Nanobody edits against a Cytophagales DUF695 protein

The target, a DUF695 domain-containing protein from Cytophagales: MWIASKNGFISIVQHRDMPDQVLLRARVKKDLESLFPSEEIIATPEADYGFRVFVSKEKAVEIISKQVMDIDYPNFKNAIAKIPNQRDKLDAYHDIWGVMWNYAKNQ

The starting nanobody: EVQLVESGGGLVQAGGSLRLSCAASGFTFSMNVMYWYRQAPGKEREWVAAIRPKGKAFYADSVKGRFTISRDNSKNTVYLQMNSLKPEDTAVYYCNVLRYGKNDDERDYWGQGTQVTVSS

Co-folded model of the target and the binder:
Amino acid sequence: MWIASKNGFISIVQHRDMPDQVLLRARVKKDLESLFPSEEIIATPEADYGFRVFVSKEKAVEIISKQVMDIDYPNFKNAIAKIPNQRDKLDAYHDIWGVMWNYAKNQ
Amino acid sequence: EVQLVESGGGLVQAGGSLRLSCAASGFTFSMNVMYWYRQAPGKEREWVAAIRPKGKAFYADSVKGRFTISRDNSKNTVYLQMNSLKPEDTAVYYCNVLRYGKNDDERDYWGQGTQVTVSS
């Protein structure tokens, strides 16, 4: 699962060995720090995702649910433009929008 | 080159204790999650324990409360203290590190293993 939010861009996959855990991956450390201030963030500098954390599925549900409850904007990209430490992602989010628009147009 | 060398295995009676060690080299040990696995005869290799760089530990249900994983980042060494040993703990024990690369590449590195035999 990929999540783009006011707190950053994260990837979520099943932990390989621990069935009750998920692995959350980010390209920048701040995108995990804001969500998991009490968790050890593991640096993986040789990987495409440079930062990882694993937590229980229950903890991940709690954090994601809070992000949904905190949605207060009618337009995601306009909300990101107002967040100084996130607005450097605006061009990337626009490109994602464009890729998905072209995908749907070519169906 | 990544190298992992396990030691401390042996023969022990049920209810006894052993302490395994794994000496690591060829990577930044202090930045990596370290793992113990085991493989009993005729079974698939199974996860036993994991430890984060800063020392938070995780255990398979079958060993919780009996086994303790620890690490010494100054010696590049991970340990497994095994208490209240049972015949079902009989296996070859492997030290492991999982390293991540580009394009979701994942590489496991294994030691040679150390035999643990628990007699009833």

The site spans the target's His15 to Gln21, its acidic stretch from Glu39 to Asp48, and the strand residues Arg25, Arg52 and Phe54. Numbering is sequential along each chain, with no antibody scheme. All structures and outcomes here are computed, not measured. Each candidate edits the incumbent, the best nanobody so far.

The first candidate is R52Q/L98P/G101L/N103Y. In CDR2, the binder's Arg52 forms a salt bridge with target Glu39 and touches Glu40 and Phe54. In CDR3, Leu98 rests on target Arg16, Gly101 skims Glu46 to Asp48, and Asn103 makes a backbone hydrogen bond to Asp48. The set is predicted to boost binding and becomes the incumbent. Gln52 meets target Ile42, Leu101 covers Glu46, Pro98 only grazes Arg16, and Tyr103 keeps the backbone bond. Binder Val33 and Tyr35 gain target Phe54 and His15, respectively. Added packing may outweigh the lost salt bridge, but no edit can be credited alone.

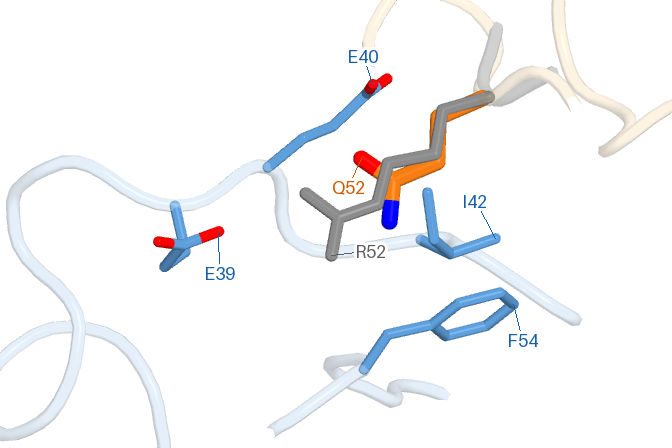
R52Q near target Glu39, Glu40, Ile42 and Phe54, with the old side chain gray, the new one orange and target residues blue. Only one of the repeated predictions is pictured each time, with dashes for its possible hydrogen bonds; the discussion ignores those that don't recur across predictions.

In F58L/Y100R/K102S/E106L, CDR2's Phe58 starts against target Met18, Gln21 and Phe54. Tyr100 lies on target Thr44 and Arg52, Lys102 bonds backbone to backbone with Glu46, and Glu106 pairs with Arg16. This candidate is far inferior by the score. Leu58 retains only Met18, and Ser102 and Leu106 hardly reach the target. Arg100 sits near the target's Arg52, so charge repulsion may compound the lost aromatic packing.

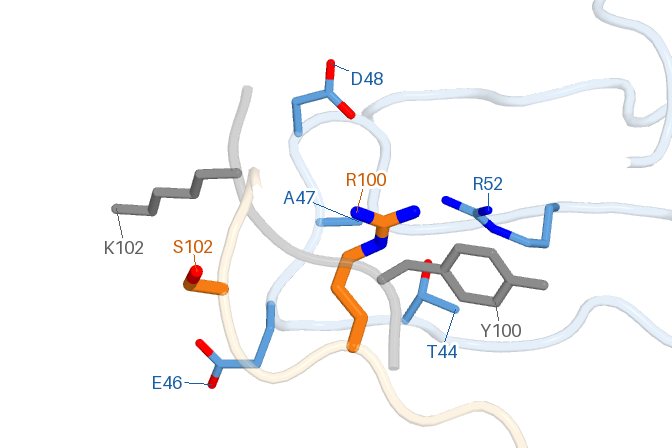
Y100R and K102S with target Thr44, Glu46, Ala47, Asp48 and Arg52.

M31K replaces a CDR1 methionine that touches target Pro45. The edit is predicted to be tolerated, with no real change, and is not kept. Lys31 merely brushes target Ile42, suggesting that the methionine contributes little.

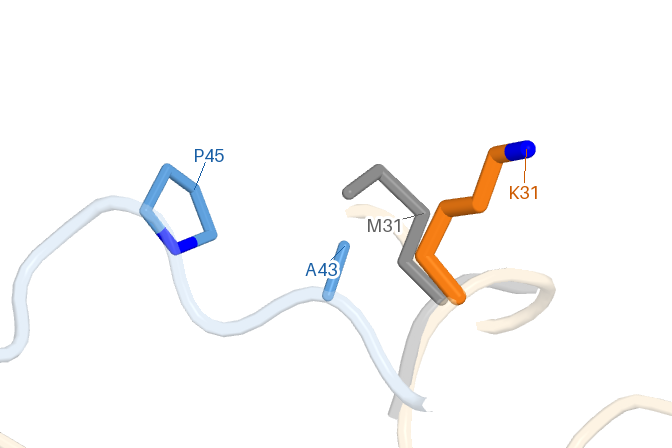
M31K beside target Ala43 and Pro45.

K54R alters a CDR2 lysine that lies against target Glu40 and hydrogen-bonds to it through the backbone. The score rates it level with the incumbent, which stays. Arg54 keeps these contacts and adds a salt bridge to Glu40, which may gain too little over solvation by water to matter.

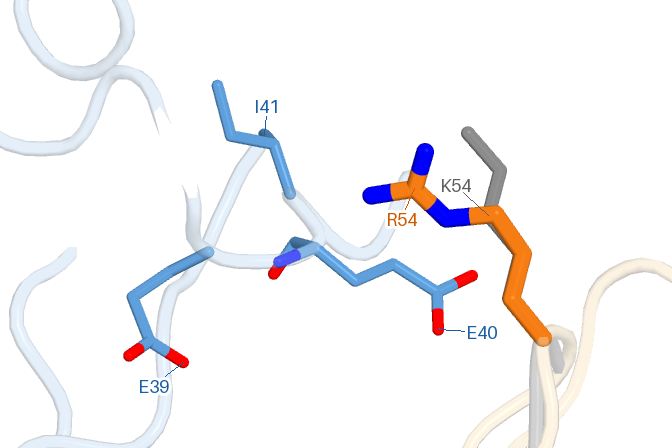
K54R with target Glu39, Glu40 and Ile41.

M31K/N32E again replaces the methionine on target Pro45, along with Asn32, which has no lasting target contact. The pair is superior by the score and is carried forward. Neither new residue holds on to the target, so contacts do not explain the gain. Since M31K alone is neutral, Glu32 or the combination is probably responsible.

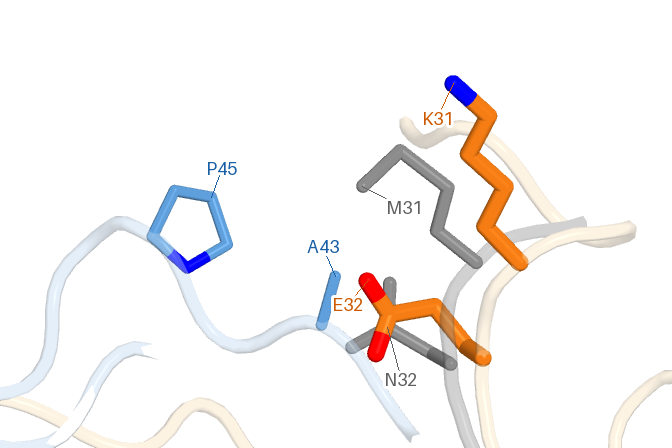
M31K and N32E near target Ala43 and Pro45.

Q52F/P53L/F58N/Y100F changes the binder's Gln52 and Pro53, both on target Glu40 and Ile42, plus Phe58 on the Met18 patch and Tyr100 on Thr44 and Arg52. It is predicted to diminish binding sharply. Phe52 moves to target Phe54, Leu53 stays on Ile42, and Asn58 loses contact. Phe100 adds target Leu23 and Phe54 but drops the tyrosine's backbone bond to Ala47. The new nonpolar contacts apparently cannot replace the old fit.

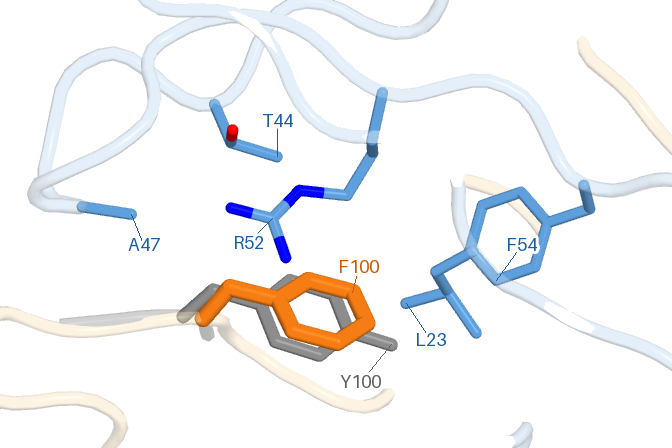
Y100F among target Leu23, Thr44, Ala47, Arg52 and Phe54.

Next comes Y35G/A50E/P53L/Y103D. The binder's Tyr35 hydrogen-bonds to target His15, Ala50 grazes Met18, Pro53 touches Glu40 and Ile42, and Tyr103 has its backbone bond to Asp48. The prediction is severely damaging. Gly35 and Asp103 disengage, Leu53 keeps only Glu40, and Glu50 makes only faint contact. Removing the ring from His15 and bringing acids toward an acidic site are both plausible costs.

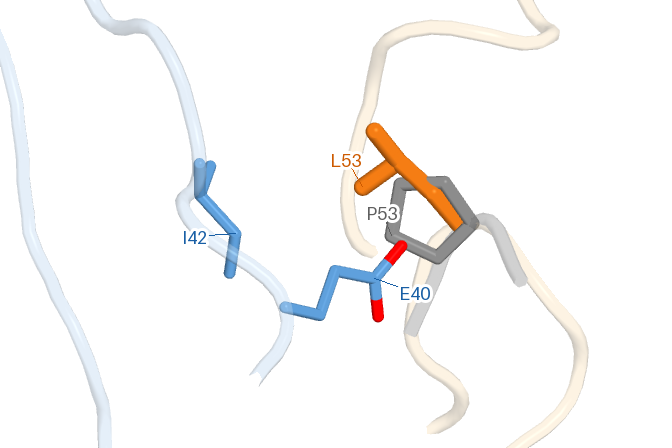
P53L against target Glu40 and Ile42.

V33I/Y35R/Y100F/L101F involves CDR1's Val33, on target Ile42 and Phe54, and Tyr35, on His15, together with CDR3's Tyr100, on Thr44 and Arg52, and Leu101, on Glu46. By the score, the result is far inferior. Ile33, Phe100 and Phe101 keep those partners, though the backbone bond to target Ala47 goes. Arg35 leaves His15 for a salt bridge with target Asp17, but its nearness to Arg16 may cancel the benefit.

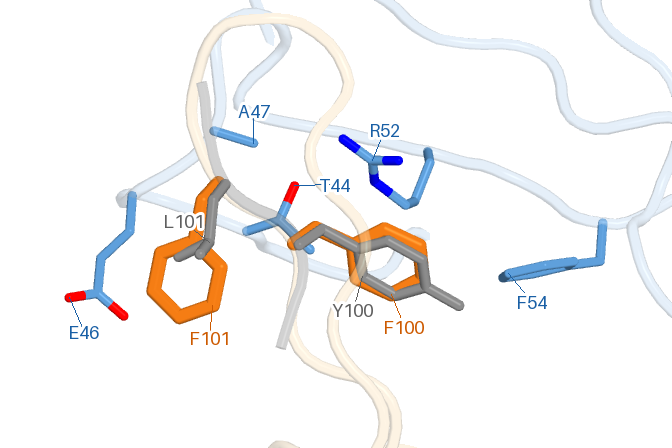
Y100F and L101F with target Thr44, Glu46, Ala47, Arg52 and Phe54.

A50V/D104Q enlarges the alanine near target Met18 and neutralizes a CDR3 aspartate that pairs with target Arg25 while sitting close to Asp48. Predicted binding is greatly diminished. The complex cannot be modelled reliably, so crowding at position 50 and loss of the salt bridge remain conjectures.

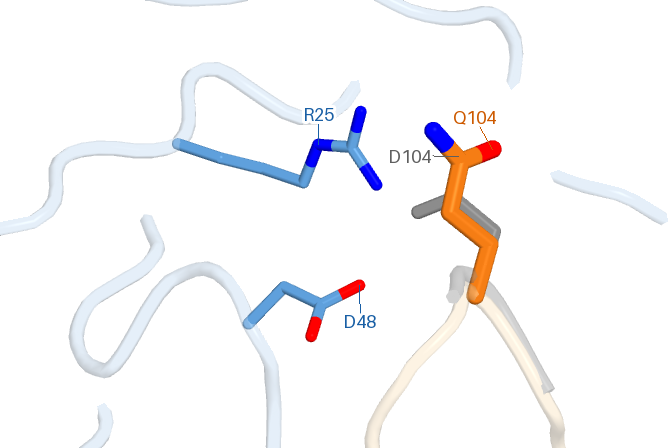
D104Q near target Arg25 and Asp48.

L101K puts a positive charge where the binder's leucine rests on target Glu46. This candidate is inferior by the score. Lys101 does form a salt bridge with Glu46, while binder Phe58 loses target Gln21. Binder Arg99 already pairs with that glutamate, so nonpolar cover may be worth more than another charge.

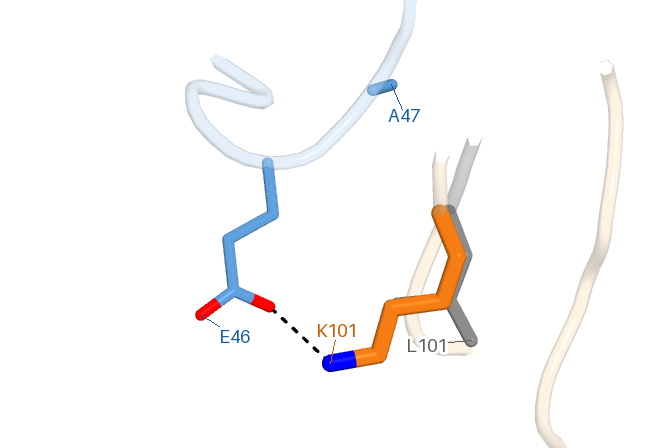
L101K beside target Glu46 and Ala47.

E106A trims the CDR3 glutamate that forms a salt bridge with target Arg16. The edit is predicted to be advantageous and joins the incumbent. Ala106 scarcely reaches Arg16, and binder Tyr37 loses its hydrogen bond there, but binder Tyr35 gains target Asp17 and Trp47 gains Pro19. With binder Asp108 still pairing with Arg16, giving up the glutamate may let the nanobody settle better against this loop.

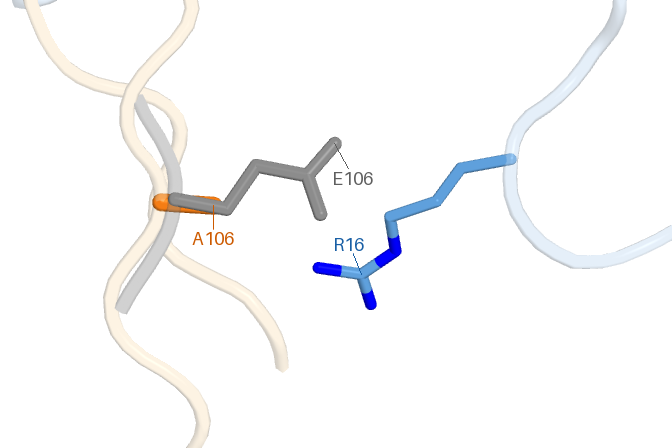
E106A next to target Arg16.

R99G removes the CDR3 arginine paired with target Glu46. It is predicted to diminish binding. Gly99 offers no contact, and the newly gained packing on target Asp17 and Pro19 disappears. The lost salt bridge is a likely cause, perhaps with added loop flexibility.

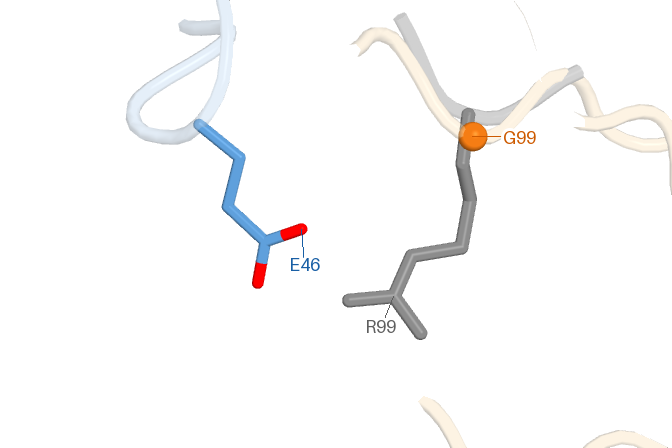
R99G near target Glu46.

V33E/P53A/Y100R/Y103D changes binder residues that touch target Ile42 and Phe54 (Val33), Glu40 and Ile42 (Pro53), Thr44 and Arg52 (Tyr100), and Asp48 (Tyr103). The set is predicted to be highly damaging. No dependable pose emerges, though an acid on a nonpolar patch and like charges near target Arg52 and Asp48 are reasonable suspects.

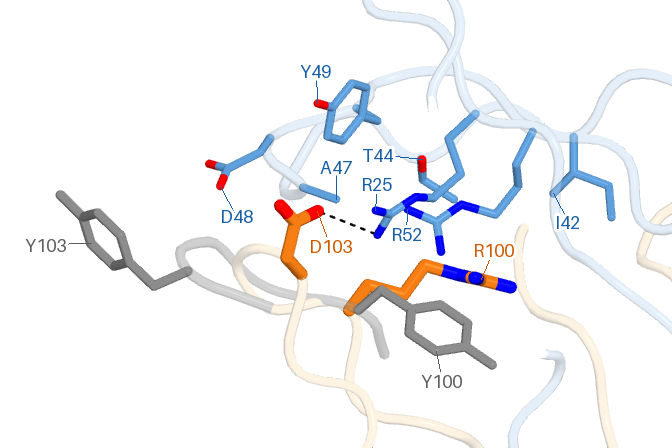
Y100R and Y103D with target Arg25, Ile42, Thr44, Ala47, Asp48, Tyr49 and Arg52.

K102Y swaps the CDR3 lysine whose backbone bonds to that of target Glu46. The score finds it inferior. Tyr102 lies against target Asp48, the backbone bond goes, and binder Leu101 comes off Glu46. The ring may displace the loop, and it removes a positive charge beside acidic target residues.

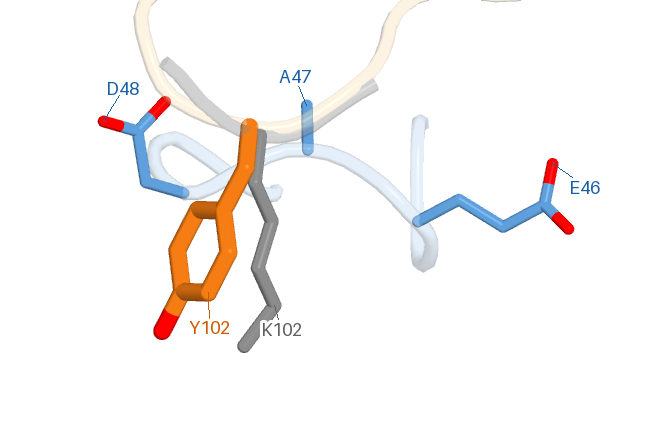
K102Y with target Glu46, Ala47 and Asp48.

P53E/D108P replaces the binder's proline on target Glu40 and Ile42 and its aspartate paired with Arg16. The candidate is far inferior by the score, and its placement is too uncertain to read contacts from. Glu53 could repel target Glu40, while Pro108 forfeits a salt bridge and could distort CDR3.

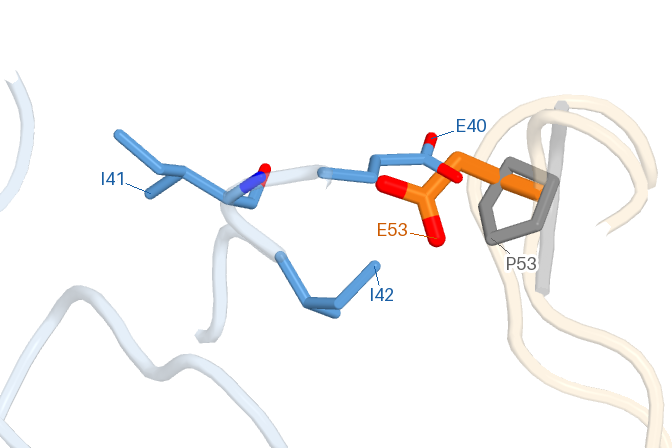
P53E near target Glu40, Ile41 and Ile42, with the variant overlaid on the incumbent's pose.

V33L lengthens the CDR1 valine set against target Ile42 and Phe54. This small edit is predicted to diminish binding greatly. Leu33 touches the same residues, yet binder Tyr35 and Trp47 lose target Asp17 and Pro19. Milder setbacks share those losses, so contacts do not explain the size of the drop; the space may simply fit valine closely.

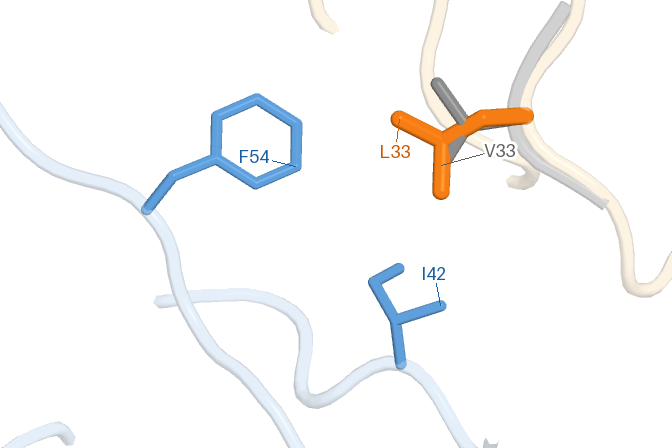
V33L against target Ile42 and Phe54.

In Y35N/K54H/F58L/K102H, the outgoing binder residues are Tyr35 on target His15 and Asp17, Lys54 on Glu40, Phe58 on Met18, Gln21 and Phe54, and Lys102 on Glu46. The predicted effect is very damaging. Without a trustworthy pose, one can only suspect the loss of aromatic surface and positive charge.

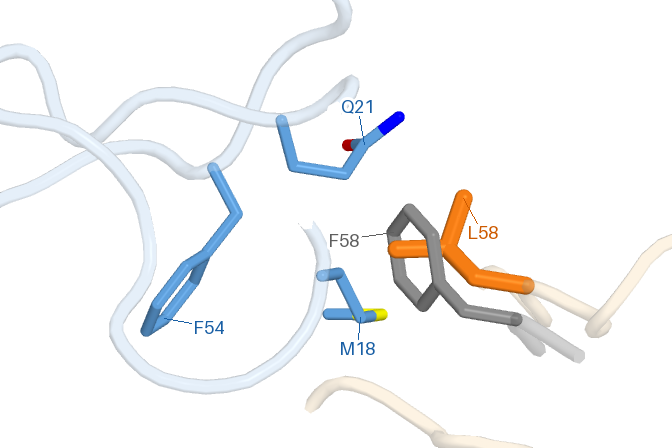
F58L with target Met18, Gln21 and Phe54.

P53L/K56G/F58N/Y103H alters the binder's Pro53 on target Glu40 and Ile42, Lys56 paired with Glu39, Phe58 on the Met18 patch, and Tyr103 at Asp48. It is inferior by the score. Leu53 keeps only Ile42, Asn58 keeps only Met18, and Gly56 loses the salt bridge, while His103 preserves the backbone bond. Binder Ala50 and Lys54 pick up target Met18 and Glu39, which may soften the loss.

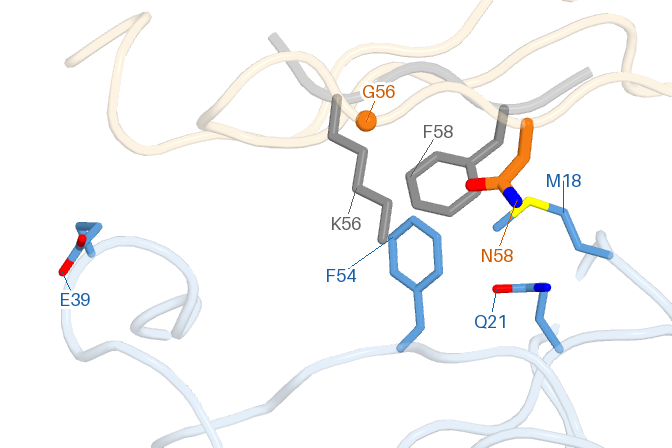
F58N and K56G with target Met18, Gln21, Glu39 and Phe54.

The best design carries M31K/N32E/R52Q/L98P/G101L/N103Y/E106A. It is far superior to the start by the score, and its interface is predicted with confidence.

Its sequence: EVQLVESGGGLVQAGGSLRLSCAASGFTFSKEVMYWYRQAPGKEREWVAAIQPKGKAFYADSVKGRFTISRDNSKNTVYLQMNSLKPEDTAVYYCNVPRYLKYDDARDYWGQGTQVTVSS

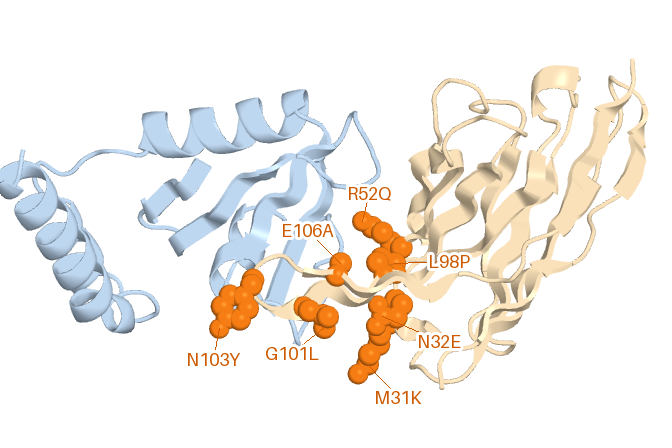
The final complex, target pale blue and binder pale orange, with side chains that differ from the start as orange spheres.

Against this target, the predictions favor a close nonpolar fit bordered by selected charge pairs. Single edits give the clearest evidence: the binder does best with valine rather than leucine at 33, against target Ile42 and Phe54, and with Arg99, Leu101 and Lys102 around target Glu46. Alanine is favored over glutamate at binder position 106, while 54 accepts lysine or arginine beside target Glu40.

Less certainly, because they change only in groups, the predictions favor keeping the binder's rings: Tyr35 on target His15 and Asp17, Pro53 on Glu40 and Ile42, Phe58 on Met18, Gln21 and Phe54, and Tyr100 on Thr44 and Arg52. The same caution covers a small residue at 50 and the salt bridges from binder Lys56, Asp104 and Asp108 to target Glu39, Arg25 and Arg16, respectively. Framework Tyr37 and Trp47 hold the target's Asp17 to Pro19 but are never varied.

The predictions argue against extra bulk at binder position 33 and, more tentatively, against a positive charge facing target Arg52 or new acids facing Glu40 and Asp48. An added salt bridge is no assurance of better predicted binding, especially when it replaces packing.